# Designing a minibinder against a Thermococcus condensin-domain protein

A methionine flanked by acidic residues marks this site, on the condensin complex subunit 1 C-terminal domain-containing protein from Thermococcus sp. Bubb.Bath. All structures and binding outcomes described here were computed, and none was measured.

Target: MDIFDVWVSCYGLEGAAPIIFANYRIGDPKIKINMAYVIEEIMRENPALLGNIVREIASMLSSPNEMDRLAALNFIAALGENSGKYVTPFLPRLLTLLYDKNELVRASVVESLAEIAANNKRFRKIIKAKLSELDDRSELVMKNVQEGLMKISLAEAAEKGESEGEGEES

Starting binder: NELLDEALRILDRYAAELDGSEPWEFGAVVLSSLTRIIARRNPEAAARFRERFRENPEKLSPDMSLDEVAEAFRDALEEILD

Co-folded model of the target and the binder:
């Protein structure tokens, strides 16, 4: 809160984003946790404020360090209902991560893709297809696939109930 | 308590799979991941979990091993979600 307000005052919101990511990468434990918090709140509330952060997050998704790939997936998950507007540049890299060497990265991207599909009809068909065909040796990954497909189905059911009053494509 | 069991299982998988990682990168990633999982079913508990480590930074001291960071998260999960 205080750190974010100071940086906005000094650099403007667009200028603050590279500094926030730099401090996330270099900072000690308290700084890393606080910067991740700030990034996630911006993703949740107004991701347009991050400016060129799309490139930074895409770089993190491709990093050889699995901790970077996991952190990026958490930042993308924070988009929530905003994902429809911002996720398109990430989607090809996210789909690639379904075959990542790290089990936790694979499990995490299944959750992120399911969340994207649950919140966005536009991506739902391709994500459902990819999750449905996934056959992973990891019990954790396959549990997340099952839960993800269920989440998508529940979102579809809820939208069908709403569309009876307003007329939306199911 | 299905949410506590799920959060603890995921914490244990992170600790096992990321053994050898820098404890503070582990801490930042796991704090975020657990907060998101909790928030799906209990947003108030997720906020309490996140703020516990933001407001009390000494809970995650620089000297902690990865196992000690994981234990701090376990204690917080049990306290908040019990």
């Amino acid at each position: 809160m205080d750190i974010f307000d100071v940086w906005v005052s000094c650099y403007g919101l667009e200028g603050a984003a590279p500094i926030i990511f730099a401090n996330y990468r270099i900072g000690d434990p308290k700084i890393k946790i606080n910067m991740a918090y700030v990034i996630e709140e911006i993703m949740r509330e107004n991701p347009a404020l991050l400016g060129n952060i799309v490139r930074e997050i895409a770089s993190m998704l491709s990093s050889p360090n699995e901790m970077d790939r996991l952190a990026a997936l958490n930042f993308i998950a924070a988009l929530g209902e905003n994902s429809g507007k911002y996720v398109t540049p990430f989607l090809p890299r996210l789909l690639t991560l379904l075959y990542d060497k790290n089990e936790l990265v694979r499990a995490s991207v299944v959750e992120s893709l399911a969340e994207i599909a649950a919140n966005n009809k536009r991506f739902r068909k391709i994500i459902k297809a990819k999750l449905s065909e996934l056959d992973d040796r990891s019990e954790l990954v396959m549990k997340n696939v099952q839960e993800g497909l269920m989440k998508i189905s529940l979102a579809e059911a809820a939208e069908k109930g709403e569309s009876e009053g307003e007329g939306e494509e199911s | 308590n299905e949410l506590l069991d799920e959060a603890l299982r995921i914490l244990d998988r992170y600790a096992a799979e990321l053994d050898g990682s820098e404890p503070w990168e582990f801490g930042a990633v796991v704090l975020s991941s657990l907060t998101r999982i909790i928030a799906r079913r209990n947003p108030e508990a997720a906020a309490r979990f996140r703020e516990r480590f933001r407001e009390n930074p000494e809970k995650l001291s620089p000297d902690m091993s990865l196992d000690e960071v994981a234990e701090a998260f376990r204690d917080a999960l049990e306290e908040i979600l019990d």

That methionine is Met67. In the starting model of the 82-residue binder, Leu18 in helix 1 and Val29 in helix 2 lay against it and the target's Leu70. Further along helix 2, Ser32, Ser33 and Arg36 hydrogen-bonded to the target's Asn74, while helix 3 rested on the target's Tyr37. Each design was made from the best one so far, the baseline, and compared with it. All changes are to the binder.

Design 1. A28G made no appreciable difference to predicted binding. Ala28 in helix 2 had rested on the target's Ile33, which glycine hardly reached. New contacts elsewhere, including a salt bridge from the binder's Glu25 to the target's Lys32, may have offset the missing methyl group. The starting design remained the baseline.

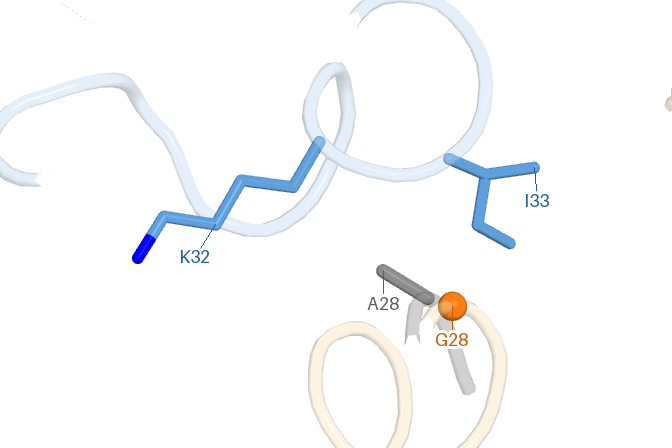
A28G beside the target's Lys32 and Ile33, with the old side chain gray, the new one orange and target residues blue. Only one of the repeated predictions is pictured each time, with dashes for its possible hydrogen bonds; a bond that most other predictions lack is treated as absent in the text.

Design 2. Together, E17Q and R54V gave a much better predicted binder. Glu17 in helix 1 had sat near the like charge of the target's Glu103. Glutamine hydrogen-bonded to that carboxylate and kept the contact with neighboring Leu104. In helix 3, Val54 lay against the target's Tyr37, as arginine had. Turning a repulsion into a hydrogen bond is a plausible explanation, though neither change was tested alone. Both entered the baseline.

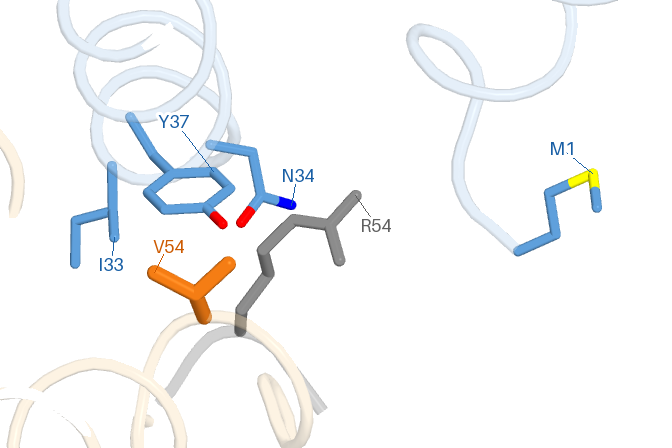
R54V with the target's Ile33, Asn34 and Tyr37.

Design 3. E6K with G27R underperformed badly in silico. Glu6 in helix 1 had paired with the target's Lys143 while lying near Glu147; lysine paired with the target's Glu111 and Glu147 instead. In helix 2, Arg27 reached the target's Pro29 and Ile33, where glycine had made little contact. These apparent gains came at a cost, as the binder's Leu18 left the target's Leu104 and its Arg40 lost a salt bridge to Glu147. Neither change was kept.

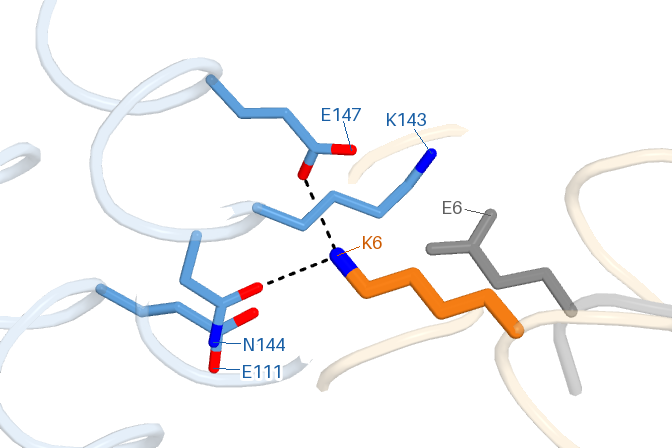
E6K among the target's Glu111, Lys143, Asn144 and Glu147.

Design 4. F26Y and A28F, both in helix 2, made a poorer predicted binder and were dropped. The new hydroxyl of Tyr26 hydrogen-bonded to the target's Asn65 and Asp68, and Phe28 spread beyond alanine's partners, Lys32 and Ile33, to the target's Tyr24, Ala36 and Ala71. However, the binder's Gln17 switched from Glu103 to Asn102 on the target, and Leu18 again lost Leu104. The added bulk may have shifted helix 1.

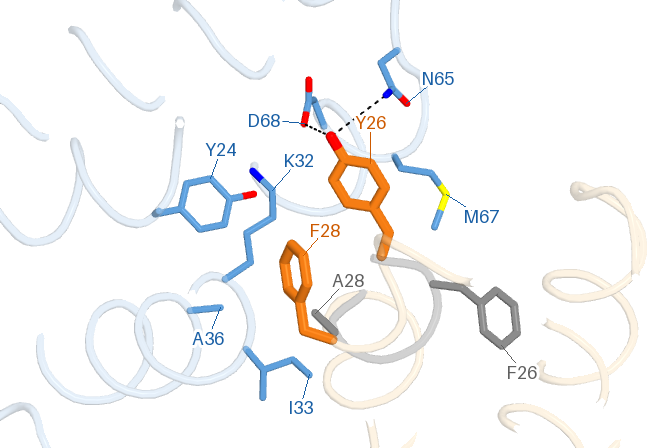
A28F and F26Y with the target's Tyr24, Lys32, Ile33, Asn65, Met67 and Asp68.

Design 5. The helix 1 pair E6A and Y14R was expected to hurt severely and was set aside. Alanine could not keep the salt bridge from Glu6 to the target's Lys143, and arginine put a charge where Tyr14 had covered the target's hydrophobic Leu104. Either could have mattered, but the model gave no reliable placement of the binder from which to judge.

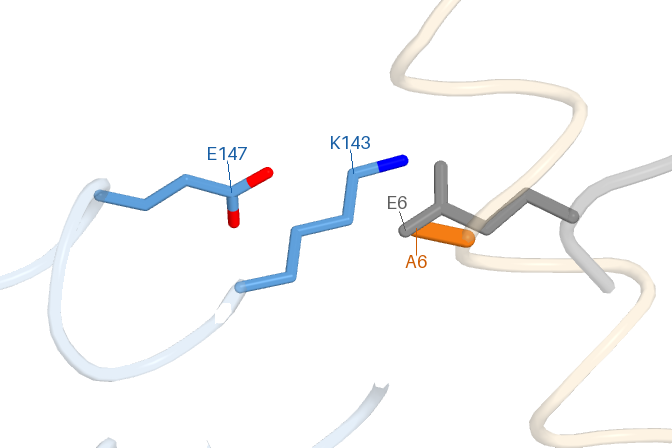
E6A near the target's Lys143 and Glu147.

Design 6. Combining V29H with L60F produced a far poorer predicted binder. Val29 had fitted against the target's Met67, Leu70 and Ala71, with its backbone hydrogen-bonded to Asn74. Histidine still bonded to Asn74 but lost Ala71, suggesting that a polar ring suits this nonpolar patch less well. In a binder loop, Phe60 made fuller contact with the target's Ile33 than leucine had, while the binder's Arg13 lost its salt bridge to Glu139. The baseline stood.

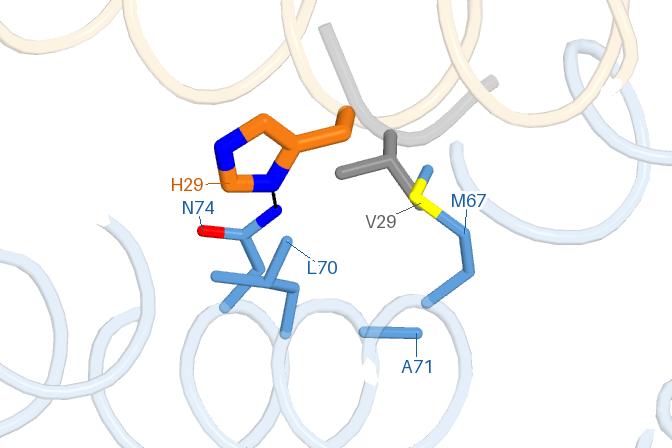
V29H against the target's Met67, Leu70, Ala71 and Asn74.

Design 7. With E6F and R36I, the binder underperformed by a wide margin in silico, and both were discarded. Arg36 had hydrogen-bonded to the target's Asn74, lain along Ala77 and formed a salt bridge with Glu111. Isoleucine can supply neither polar interaction, and phenylalanine at position 6 cannot pair with the target's Lys143. The modelled complex was too uncertain to show new contacts.

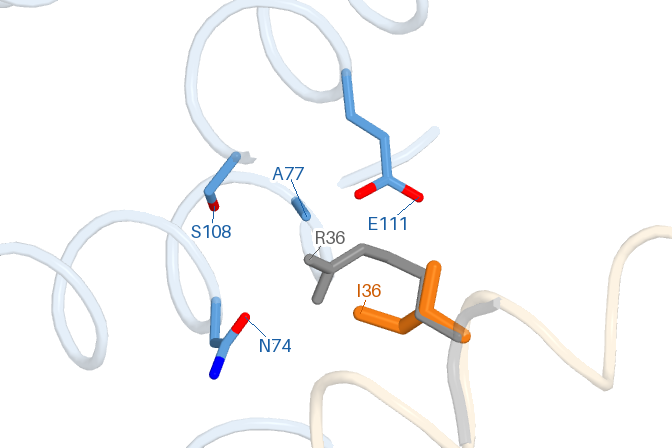
R36I overlaid on the baseline pose, with the target's Asn74, Ala77, Ser108 and Glu111.

Design 8. R13Y plus E25Y was expected to hurt. Arg13 in helix 1 had formed salt bridges with the target's Glu103 and Glu139; tyrosine traded these for a hydrogen bond to Glu103 and packing on Leu104 and Leu140. In helix 2, Glu25 had leaned on the target's Lys32, whereas Tyr25 also reached Tyr24, Met67 and Ala71 and hydrogen-bonded to Asp68. The lost charge pairs may have outweighed the extra packing. The baseline did not change.

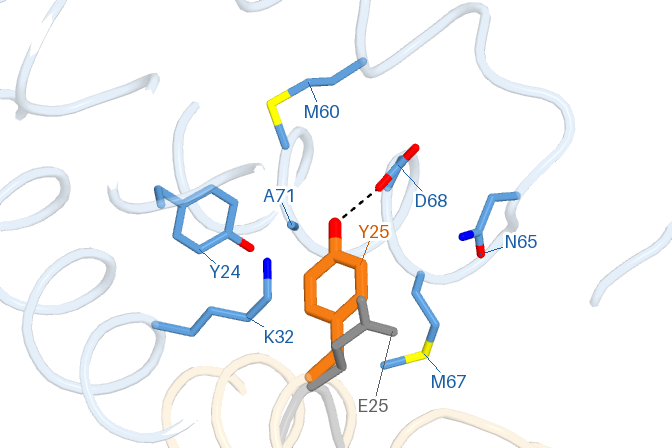
E25Y with the target's Tyr24, Lys32, Met67, Asp68 and Ala71.

Design 9. S33Y and R41K, both in helix 2, outperformed the baseline in silico. Ser33 had hydrogen-bonded to the target's Asn74. The longer tyrosine gave that up, lying against the target's Glu111 and bonding to Asn144. Lys41 just grazed the target's Glu147, where arginine had held no stable contact. The tyrosine's reach seems the likelier source of the gain, although the changes were not separated. Both were carried forward, despite lost salt bridges from the binder's Glu6 and Arg40.

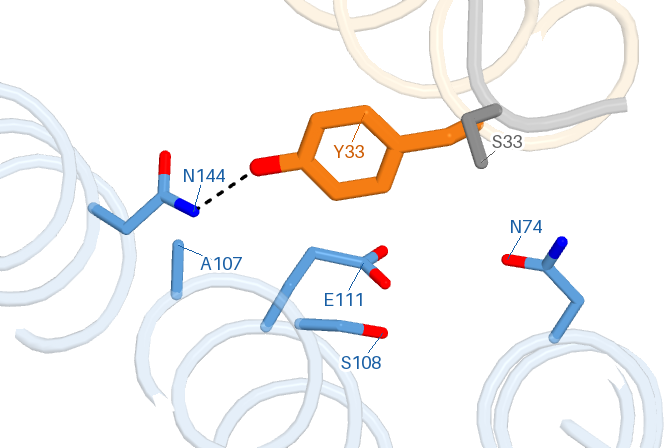
S33Y among the target's Asn74, Ser108, Glu111 and Asn144.

Design 10. A much poorer predicted binder came from V29Y with R50K, and neither was retained. Tyr29 kept the backbone hydrogen bond to the target's Asn74 but, like histidine, lost Ala71, so a ring may be too large here. Nearby, the binder's Glu25 came off Met67 and its Ala28 off Lys32. In helix 3, Lys50 stayed on the target's Tyr37 but lacked arginine's salt bridge to Glu40.

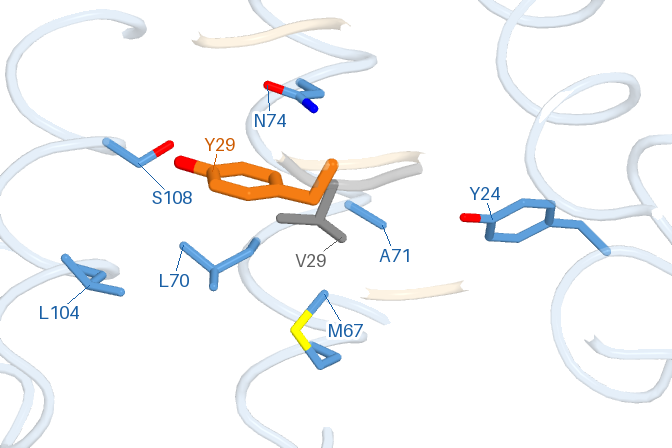
V29Y against the target's Met67, Leu70, Ala71 and Asn74.

Design 11. E25L and L31I, in helix 2, were expected to hurt considerably. Leu25 removed a negative charge near the target's Asp68 and kept Met67, but no longer touched Lys32. Ile31, like the leucine before it, only brushed the target's Ile33. The binder's Glu22 and Ala28 also lost contacts, with Pro29 and Lys32 respectively, so this end of the interface may have loosened. The pair was rejected.

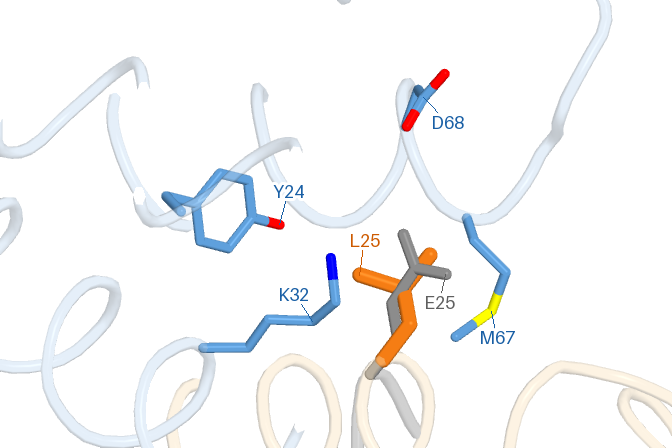
E25L with the target's Tyr24, Lys32, Met67 and Asp68.

Design 12. R40I with R50M underperformed in silico and went no further. Arg40 in helix 2 had lain against the target's Glu147, while isoleucine found no lasting partner. Met50 preserved the packing on the target's Tyr37 and removed a like charge near Arg44, but gave up the salt bridge to Glu40. Both arginines had faced acidic residues, which probably explains why nonpolar replacements did less well.

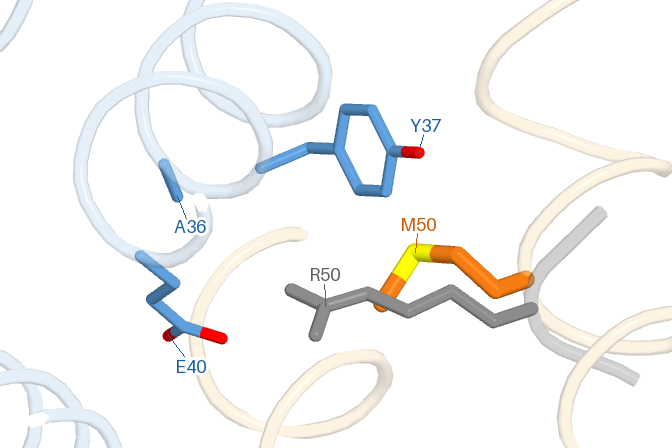
R50M beside the target's Ala36, Tyr37 and Glu40.

Design 13. Introducing E25K and L31K yielded a far poorer predicted binder. Lys25 formed a salt bridge with the target's Asp68 but, like leucine, lost Lys32, whose positive charge may have repelled it. Lys31 skimmed the target's Tyr37 in place of Ile33. The binder's Ser21, Glu22 and Trp24 lost their respective contacts with the target's Met67, Pro29 and Lys30. Neither lysine was adopted.

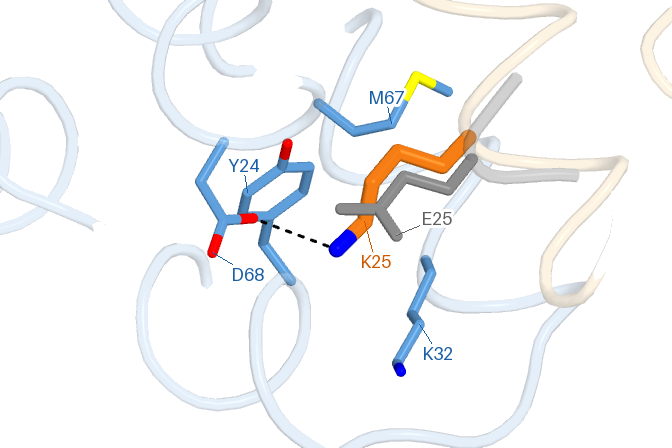
E25K with the target's Tyr24, Lys32, Met67 and Asp68.

Design 14. On its own, L18H was expected to hurt greatly. Leu18 had nestled among the target's Glu66, Met67, Leu70 and Leu104, and histidine held on to Met67 alone. The binder's Ser21, Glu22 and Trp24 lost contacts too. A flat, polar ring apparently could not fill this largely hydrophobic hollow as the branched side chain did, and leucine stayed.

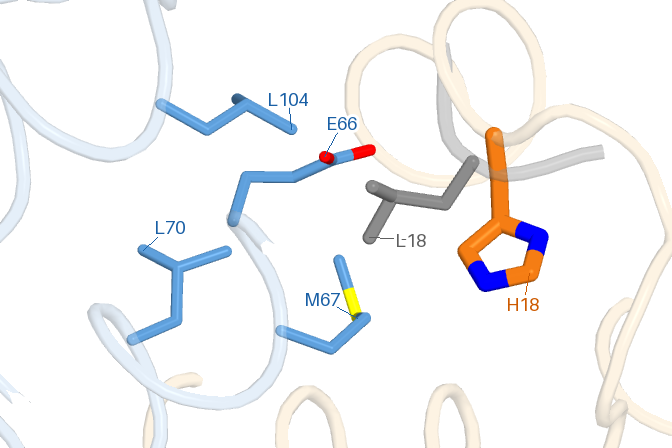
L18H among the target's Glu66, Met67, Leu70 and Leu104.

Design 15. E25Y alone gave a better predicted binder and joined the baseline. Tyrosine kept glutamate's contacts with the target's Lys32 and Met67, added Tyr24 and Ala71, and replaced the repulsion from Asp68 with a hydrogen bond. Leucine and lysine had not achieved that combination. This points to R13Y as the liability in design 8, although the baseline had changed in between.

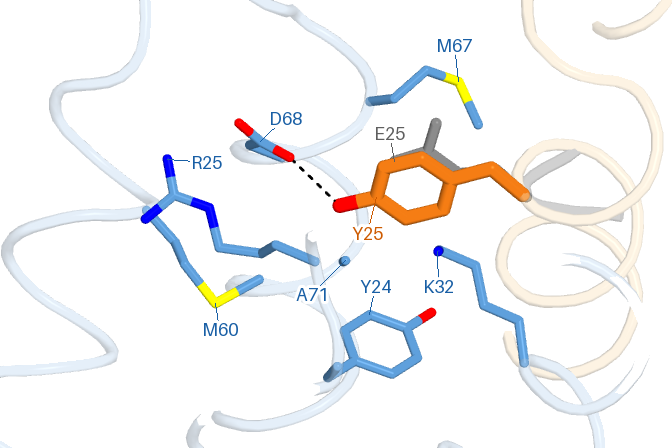
E25Y surrounded by the target's Tyr24, Lys32, Met67, Asp68 and Ala71.

Design 16. Q17E with F26L underperformed heavily in silico, and both were left behind. Gln17 had hydrogen-bonded to the target's Glu103, so restoring glutamate presumably brought back the original repulsion. Phe26 had only slight contact with the target's Met67, though it may have supported the binder's own fold. No dependable pose emerged to distinguish these possibilities.

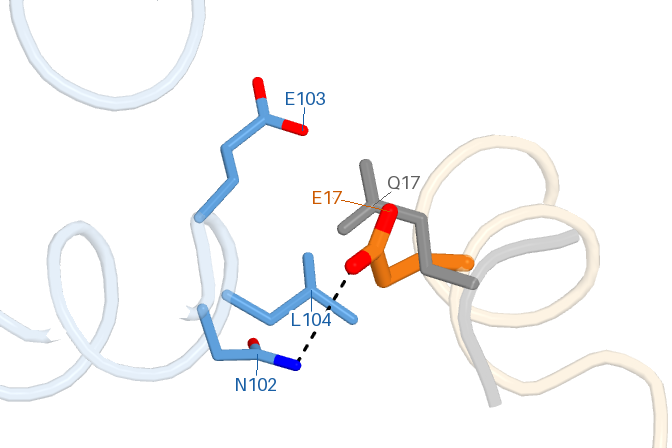
Q17E near the target's Asn102, Glu103 and Leu104.

Design 17. G27I and R36I made a much poorer predicted binder and were not kept. Gly27 had scarcely met the target's Ile33, and a branched side chain might crowd that spot. As in design 7, removing Arg36 took away the groups that bonded to the target's Asn74 and Glu111, and the binder could not be placed with confidence. The repeat implicates Arg36, though it was never changed alone.

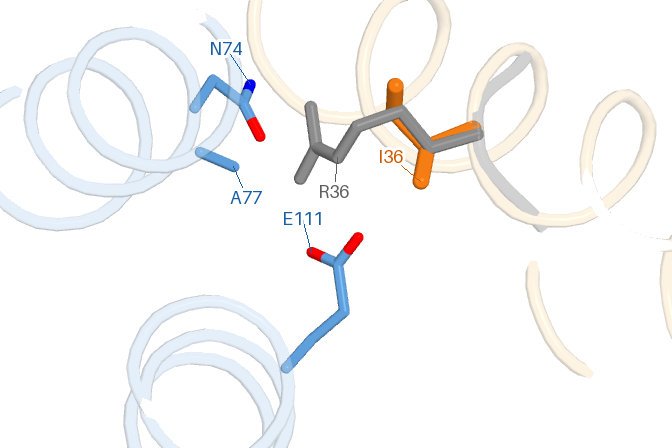
R36I superposed on the baseline pose, with the target's Asn74, Ala77 and Glu111.

Design 15 was the best overall, carrying E17Q, E25Y, S33Y, R41K and R54V. It was a far better predicted binder than the starting design, and its interface was modelled with confidence.

Final binder: NELLDEALRILDRYAAQLDGSEPWYFGAVVLSYLTRIIARKNPEAAARFRERFVENPEKLSPDMSLDEVAEAFRDALEEILD

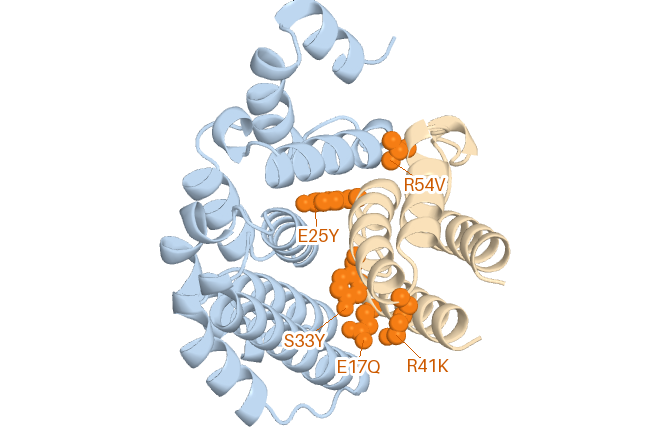
The final complex, with the target pale blue, the binder pale orange and side chains that differ from the start as orange spheres.

The predictions favor a nonpolar center, with the binder's Leu18 and Val29 on the target's Met67 and Leu70, and Tyr14 on Leu104. Tyrosine suits binder position 25, packing between the target's Lys32 and Met67 while bonding to Asp68. Tyrosine at position 33 reaches the target's Asn144, and valine at 54 suffices against Tyr37.

Around that center, the predictions favor positive charges and hydrogen-bond donors facing the target's glutamates. These are the binder's Arg13 for Glu103 and Glu139, Gln17 for Glu103, Arg36 for Glu111 as well as Asn74, Arg40 and Lys41 near Glu147, and Arg50 for Glu40. They disfavor acids at binder positions 17 and 25, histidine at 18, rings at 29, loss of those arginines, and added bulk at 27 or 28. Only the L18H, E25Y and A28G effects were isolated, so the other preferences are inferred from paired changes and modelled contacts.